Interviewer: What is the starting design, and how does it sit on its target?

Designer: It is an antibody Fv, and it has no reliable pose on the target, an Lrp/AsnC ligand binding domain-containing protein from Dactylosporangium darangshiense, possibly just one domain of it. Every structure and outcome here is computed, not measured in an assay.

Interviewer: We number residues sequentially along each chain. The target is: MTSSPATWAGDVQAVVLVRTVDPGAARLQRLLRRVPGVSAAWYLAGDADLLLLVSCQGLPELRRLITRLRIEGGATATTTHLVLRRLDAGADQAS

The starting Fv is: VH: EVQLVESGGGLVQPGGSLRLSCAASGFTFSSYRMTWVRQAPGKGLEWVSYISSSGNYIYYADSVKGRFTISRDNSKNTLYLQMNSLRAEDTAVYYCARVIVTETPDYFDVWGQGTLVTVSS VL: DIQMTQSPSSLSASVGDRVTITCQASQDINIYLNWYQQKPGKAPKLLIYDSSSLQTGVPSRFSGSGSGTDFTFTISSLQPEDIATYYCQQVDFYIYTFGQGTKVEIK

Here is the predicted structure of the unmutated complex.
């Protein structure tokens, strides 16, 4: 495999599911653009409204992001899953 | 017991370079984020730069971006600040500090004694 | 950038007096504000983090309050050893801004 767990020397990767009454709110979008380490975000259908891919310096920074999503971004609930490793689903991980 | 000791300050001409060092002892240096803060004579505090424990995340104040480089050597318990293209406005006492990350904001709990950099022709 | 405005720039008070310093942010910073003490010739020392949380080993006469844009730092009974310059500091992720400082002296 050509990739190791990228930046695992102290770095944390997570999937964060977000619920909000207004997923299109400008305050949420401004926050997401300012947060270092949010590499992707998708709107979802179903119980969660957004899915975020996050790479942080450590768990304290991940907790801080979650707190700011609630306080500044208007999130009503968050569910966080730490990434143990990425699976190669048959595609080359070129970047 | 927890100590930070800066060194490398001195007199330099505008356009010159200096490298500051910050020697850490009494704690596990490789587990902590670090920062540099400066204070011009008779003036207030100004944040300069930040580096994560791994060295993979680095941030600079706009006033020094492109001229200063923060780095660390975890095997030597030492933080560095390479200062290039120095200007008179860079004259200050430079402090290193240990960063504590909380669920909310960061703060700087342990500071060194500072090292004076004077940029003068 | 967020600007931090401290008031007053200096003050003089008697031992035992209540001293109040304010810090105003140019925009809402929630509780993301710290207070530092710097005695003459010394490095700064953290007193209060998260607007109101007292750092370990800091005397209870020091306190902080506020959220949003307006913050207050209080010394309930000024002591001779409290002669220093006090700084507020806001944190916006990895951008840190200090107020200009308040010099506190004893009459």
């Amino acid at each position: 495999m050509t990739s190791s767990p990228a930046t695992w020397a102290g770095d944390v990767q997570a999937v964060v599911l977000v619920r909000t009454v207004d997923p299109g709110a400008a305050r949420l979008q401004r926050l997401l653009r300012r947060v270092p380490g949010v590499s992707a975000a998708w709107y979802l259908a179903g119980d969660a409204d957004l899915l975020l891919l996050v790479s942080c310096q450590g768990l304290p920074e991940l907790r801080r992001l979650i707190t700011r999503l609630r306080i500044e971004g208007g999130a009503t609930a968050t569910t966080t899953h730490l990434v143990l490793r990425r699976l190669d689903a048959g595609a080359d991980q070129a970047s | 017991e927890v100590q930070l000791v800066e060194s490398g300050g001195g007199l330099v001409q505008p356009g010159g370079s200096l490298r500051l060092s910050c020697a850490a002892s009494g704690f596990t240096f490789s587990s902590y984020r670090m920062t540099w803060v400066r204070q011009a004579p008779g003036k207030g505090l100004e944040w300069v730069s930040y580096i994560s424990s791994s060295g993979n995340y680095i941030y600079y104040a706009d006033s020094v971006k492109g001229r200063f480089t923060i780095s660390r050597d975890n095997s030597k318990n030492t933080l560095y600040l390479q200062m290039n293209s120095l200007r008179a406005e860079d004259t200050a006492v430079y402090y290193c500090a240990r960063v504590i990350v909380t669920e909310t904001p960061d703060y700087f709990d342990v500071w060194g004694q500072g090292t004076l950099v004077t940029v003068s022709s | 950038d967020i600007q931090m405005t401290q008031s007053p720039s200096s003050l003089s008070a008697s031992v035992g007096d209540r001293v109040t310093i304010t810090c105003q942010a140019s925009q809402d910073i929630n509780i993301y504000l710290n207070w530092y003490q710097q005695k003459p010739g010394k490095a700064p020392k953290l007193l209060i983090y998260d607007s109101s949380s007292l750092q370990t080993g800091v005397p209870s006469r020091f306190s902080g309050s506020g959220s949003g844009t307006d913050f207050t730092f209080t010394i309930s009974s000024l002591q001779p050893e409290d002669i220093a310059t006090y700084y507020c500091q806001q944190v916006d992720f990895y951008i840190y801004t200090f107020g200009q400082g308040t010099k506190v002296e004893i009459k």

What does heavy-chain T102S, in CDR-H3, do?

Designer: Without a settled pose, T102 has no contacts to assign. Predicted binding is reduced. The serine version is just as unsettled, so the structure offers no explanation.

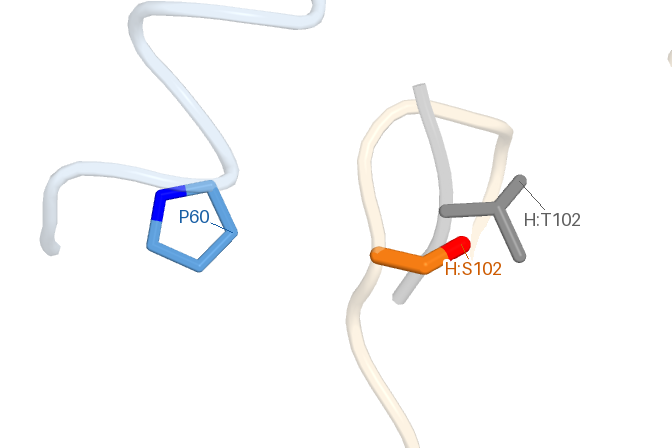
Heavy-chain T102S beside target P60, with the old side chain gray, the new one orange and target residues blue. Dashes in these pictures mark polar contacts in a single prediction; a bond that most other predictions lack is treated as absent in the text.

Interviewer: What about heavy-chain Y59I + D106Y, in CDR-H2 and CDR-H3?

Designer: Neither original residue has a dependable partner, and this design is a poorer predicted binder than the start. There is still no trustworthy pose, and I can't separate the two mutations.

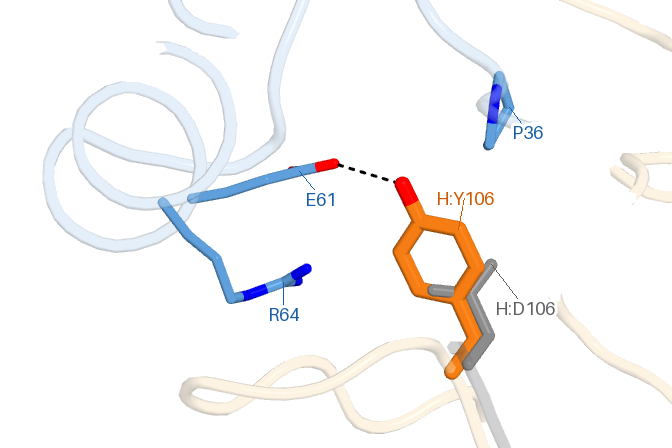
Heavy-chain D106Y with target P36, E61 and R64, the old binder overlaid on the new pose.

Interviewer: And heavy-chain Y57F + light-chain Y32R?

Designer: These tyrosines, in CDR-H2 and CDR-L1, have no defined contacts either. Computed binding goes up, and a pose emerges. Heavy-chain F57 lies against target D11, S55, C56 and Q57. Light-chain R32 forms a salt bridge with target E72 and rests against target R68, despite their like charges. Either the packing or the charge pair could anchor the Fv. Both mutations carry forward in the best design so far.

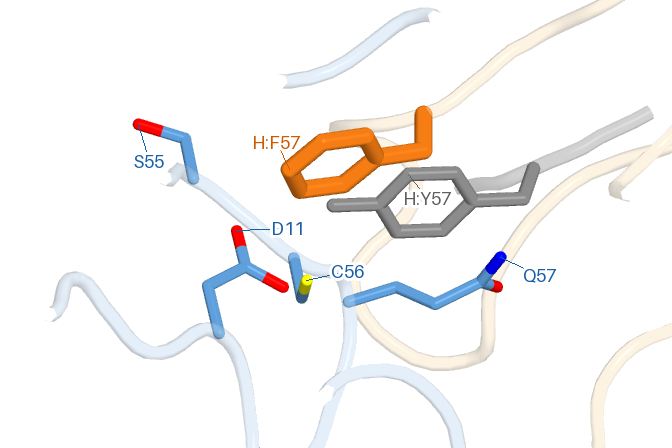
Heavy-chain Y57F with target D11, S55, C56 and Q57.

Interviewer: On that background, how does heavy-chain Y59I + T104A fare?

Designer: Y59 sits against target P36, and T104, in CDR-H3, has a backbone hydrogen bond to target R64. The modelled interface deteriorates, and the pose becomes uncertain again. Losing an aromatic ring against proline may matter, but the threonine change could also be responsible.

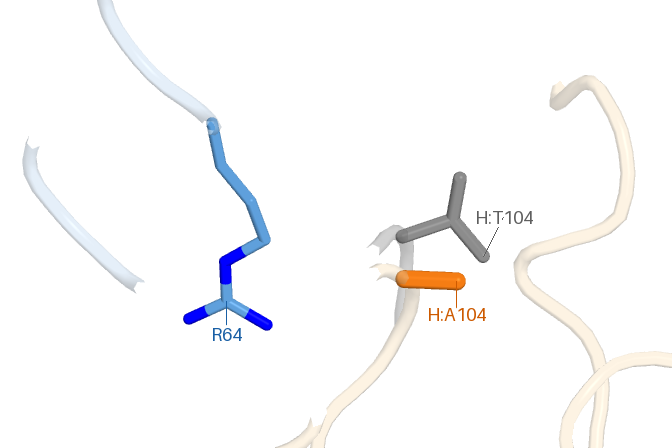
Heavy-chain T104A with target R64.

Interviewer: What happens with heavy-chain P105I?

Designer: This CDR-H3 proline only grazes target R64. Predicted binding is improved. I105 makes a backbone hydrogen bond to that arginine, while heavy-chain T104 loses its own and light-chain R32 stops packing against target R68. Since one hydrogen bond replaces another, the contacts don't fully explain the gain; removing proline's constraint may let the loop settle better. I105 is kept.

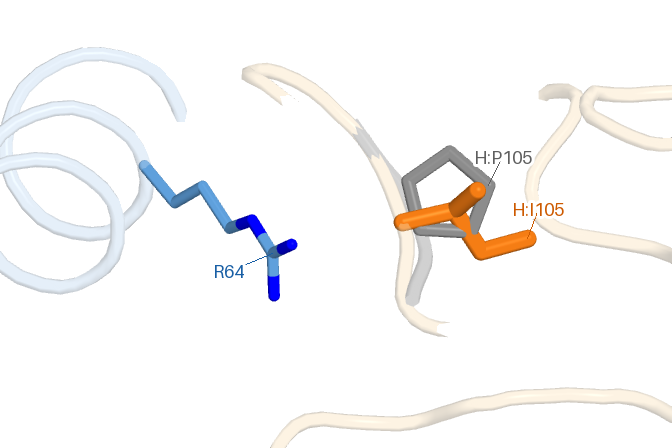
Heavy-chain P105I with target R64.

Interviewer: How about light-chain V91D, in CDR-L3?

Designer: The valine has no consistent contact with the target. Computed binding goes up sharply. D91 forms a salt bridge with target R64, so the likely benefit is an idle hydrophobic side chain becoming a partner for a positive charge. Heavy-chain V101 also gains packing against target E61, while heavy-chain Y50 loses packing against target Q57. This becomes the best design so far.

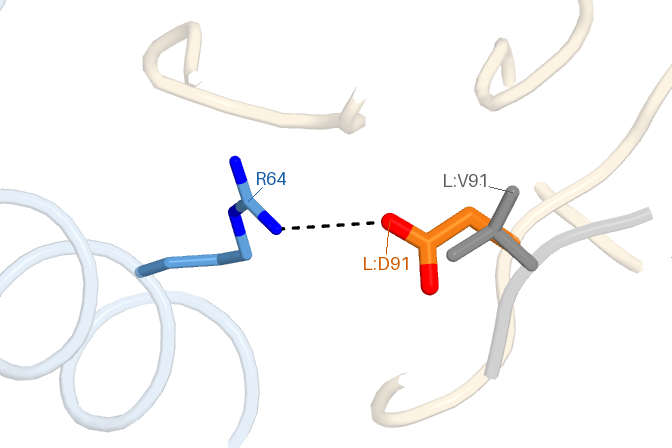
Light-chain V91D with target R64.

Interviewer: What does heavy-chain Y59V do on its own?

Designer: The tyrosine still rests on target P36, and replacing it gives a much poorer predicted binder. Valine makes no lasting contact. Heavy-chain F57 picks up target P36 but leaves D11 and S55, and heavy-chain S54 loses its hydrogen bond to target D11. A new hydrogen bond from heavy-chain R33 to target Q57 doesn't compensate. The tyrosine seems to keep CDR-H2 in register, which also fits both designs with isoleucine here.

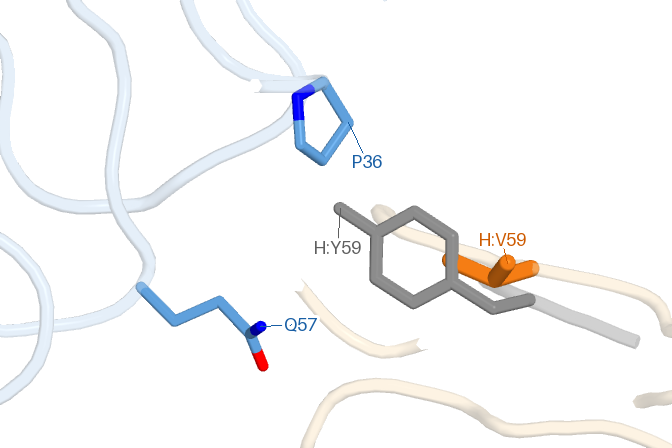
Heavy-chain Y59V with target P36 and Q57.

Interviewer: And heavy-chain R33W + D106Y?

Designer: Both residues make salt bridges: R33, in CDR-H1, with target E61, and D106 with target R64. Predicted binding is greatly reduced, and no reliable pose remains. Swapping two matched charges for bulky neutral rings is the probable cause, though I can't apportion the loss.

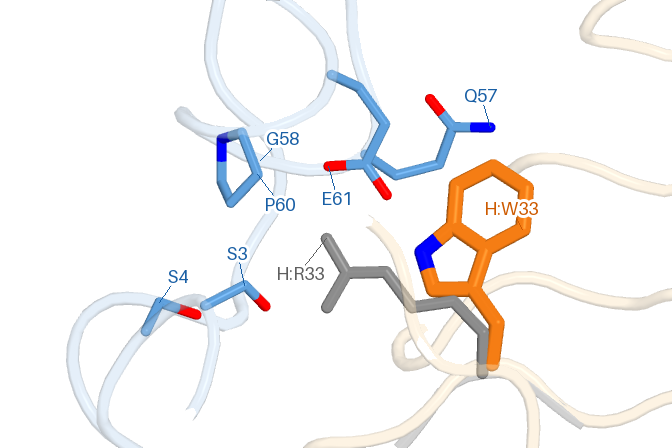
Heavy-chain R33W with target S3, S4, Q57, G58, P60 and E61, the variant overlaid on the earlier design's pose.

Interviewer: What comes of heavy-chain V101W?

Designer: This CDR-H3 valine nestles against target E61. Computed binding goes down steeply. Tryptophan lies against target S4, P5, P60 and R64 instead, and heavy-chain Y50 regains its packing with target Q57. The ring may be too large for the place beside the glutamate, and touching more residues need not mean fitting better.

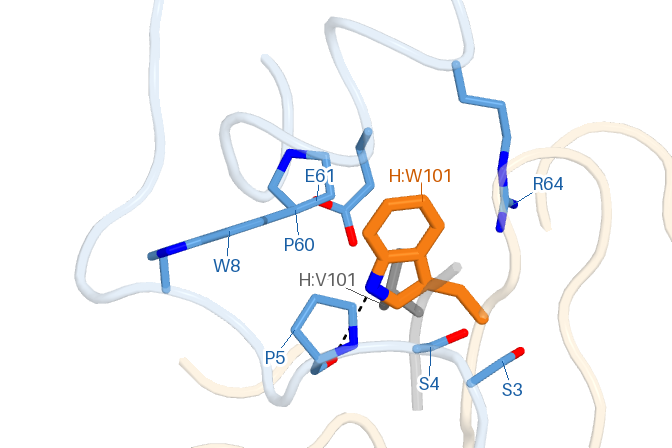
Heavy-chain V101W with target S3, S4, P5, W8, P60, E61 and R64.

Interviewer: How does heavy-chain F57R turn out?

Designer: The phenylalanine covers target D11, S55, C56 and Q57. With arginine, the modelled interface deteriorates badly. That is despite a salt bridge to target D11, hydrogen bonds to target S55 and its backbone, and packing against target Q57, which heavy-chain Y50 also gains. Meanwhile heavy-chain S54 loses its hydrogen bond to target D11, and light-chain Y94 comes away from target E61. I infer that these polar contacts, which cost desolvation, can't replace a flat ring.

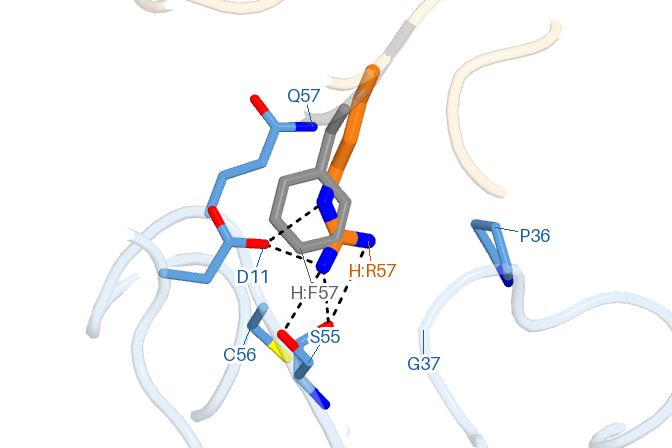
Heavy-chain F57R with target D11, P36, G37, S55, C56 and Q57.

Interviewer: What about heavy-chain D106T + light-chain R32Y?

Designer: D106 pairs with target R64, and R32 with target E72, close to R68. The design is a far poorer predicted binder. Threonine scarcely reaches target R64, and the restored tyrosine packs against target R68 and E72 with no charge to offer. Heavy-chain T102 and I105 lose their backbone hydrogen bonds to target R64, and light-chain D92 loses its salt bridge to target R68. Heavy-chain Y50 gains packing against target Q57. The charge network appears to unravel, though neither mutation can be singled out.

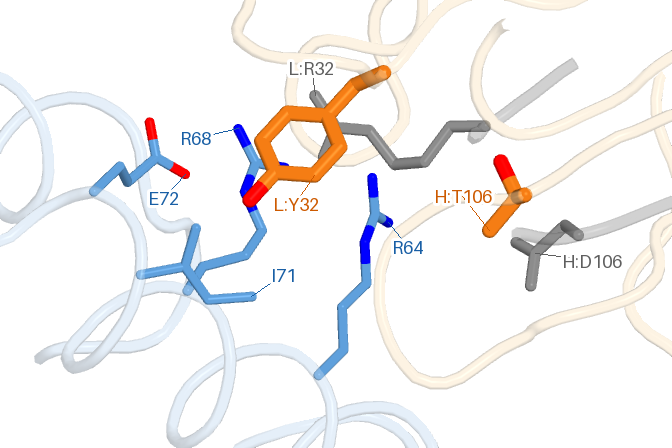
Light-chain R32Y + heavy-chain D106T with target R64, R68, I71 and E72.

Interviewer: And heavy-chain Y50I + light-chain D92S?

Designer: Y50, in CDR-H2, hydrogen-bonds to target Q57, and D92, in CDR-L3, forms salt bridges with target R34 and R68. Computed binding goes down a long way, leaving no dependable pose. Isoleucine lacks the hydroxyl and serine lacks the charge, so either loss could be behind it.

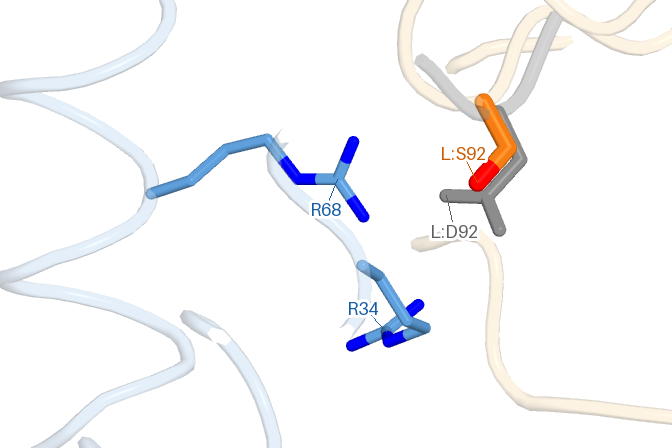
Light-chain D92S with target R34 and R68.

Interviewer: What does light-chain F93Y do?

Designer: This CDR-L3 ring is surrounded by target L31, R34, V35, P36, L65 and R68. Predicted binding is reduced. Tyrosine keeps target V35, P36 and R68 but loses R34 and both leucines, and light-chain Y94 loses contact with target E61. The hydroxyl probably keeps the ring from seating fully in a largely hydrophobic pocket.

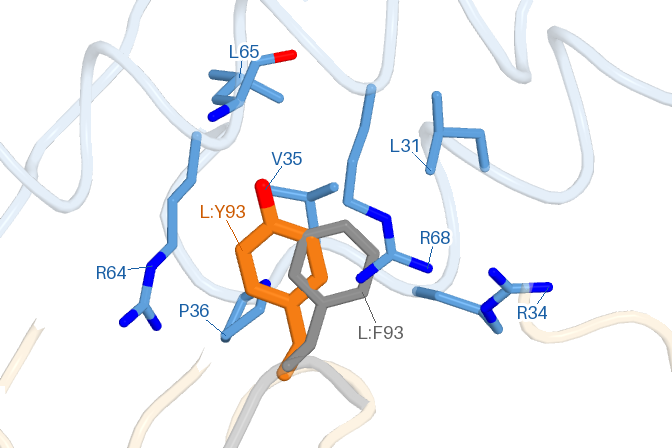
Light-chain F93Y with target L31, R34, V35, P36, R64, L65 and R68.

Interviewer: How does heavy-chain F57L fare?

Designer: Again the starting point is the ring spread over target D11, S55, C56 and Q57. The modelled interface deteriorates markedly. Leucine only brushes target C56 and Q57, and light-chain Y94 loses its packing against target Q57. Taken with the arginine result, this suggests the site needs a broad aromatic face, and hydrophobicity alone won't do.

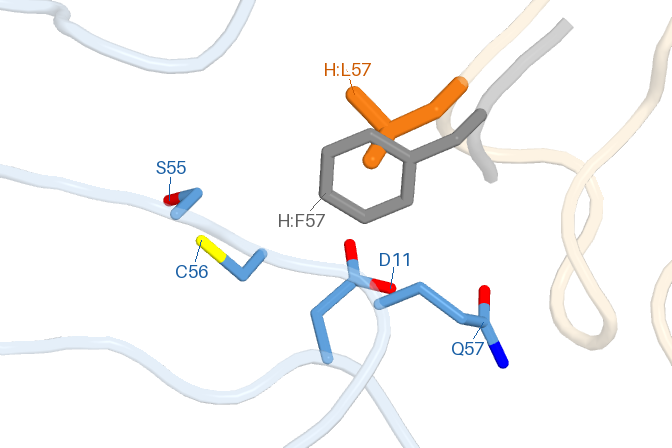
Heavy-chain F57L with target D11, S55, C56 and Q57.

Interviewer: What about heavy-chain N56K + light-chain D92Y?

Designer: N56, in CDR-H2, hydrogen-bonds to target D11, while D92 bridges target R34 and R68. Computed binding goes down. Lysine hardly meets target D11, despite the opposite charge. Tyrosine lies against target R34 and hydrogen-bonds to target E72, which may partly offset the lost salt bridges, but the two effects can't be separated.

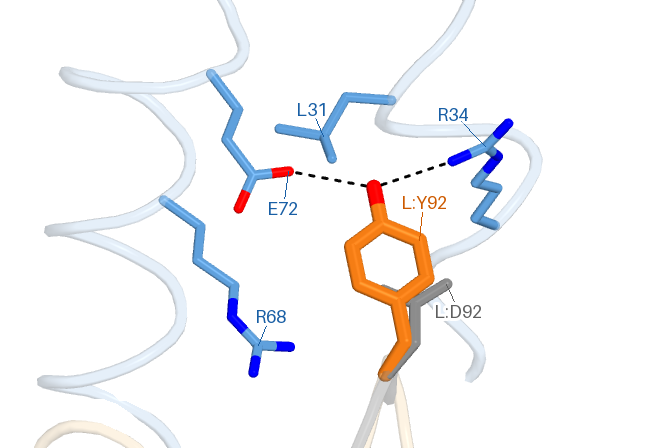
Light-chain D92Y with target L31, R34, R68 and E72.

Interviewer: Which design is best overall?

Designer: The one combining heavy-chain Y57F + P105I with light-chain Y32R + V91D. It is a much better predicted binder than the start, with a moderately confident interface. Its sequence is: VH: EVQLVESGGGLVQPGGSLRLSCAASGFTFSSYRMTWVRQAPGKGLEWVSYISSSGNFIYYADSVKGRFTISRDNSKNTLYLQMNSLRAEDTAVYYCARVIVTETIDYFDVWGQGTLVTVSS VL: DIQMTQSPSSLSASVGDRVTITCQASQDINIRLNWYQQKPGKAPKLLIYDSSSLQTGVPSRFSGSGSGTDFTFTISSLQPEDIATYYCQQDDFYIYTFGQGTKVEIK

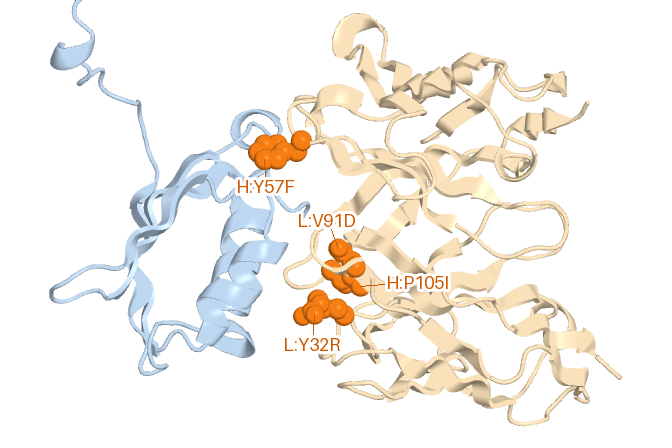
The whole final complex, with the target pale blue, the binder pale orange and side chains that differ from the start as orange spheres.

Interviewer: So what does this target want from a binder?

Designer: The predictions favor matched charges along its helical surface. Light-chain D91 and heavy-chain D106 meet target R64, which also takes backbone hydrogen bonds from heavy-chain T102 and I105. Light-chain D92 meets target R34 and R68, heavy-chain R33 meets target E61, and light-chain R32 meets target E72. Of those charges, only D91 is tested alone.

They also favor well-seated rings: light-chain F93 in the pocket by target L31 and L65, heavy-chain F57 over target S55 to Q57, and heavy-chain Y59 on target P36. Heavy-chain S54 and N56 supply hydrogen bonds to target D11, as heavy-chain Y50 and light-chain Y94 do to target Q57.

They argue against neutralizing the paired charges, replacing the rings at heavy-chain 57 and 59 with non-aromatic side chains, adding a hydroxyl at light-chain 93, and putting a bulky ring at heavy-chain 101 or proline at heavy-chain 105.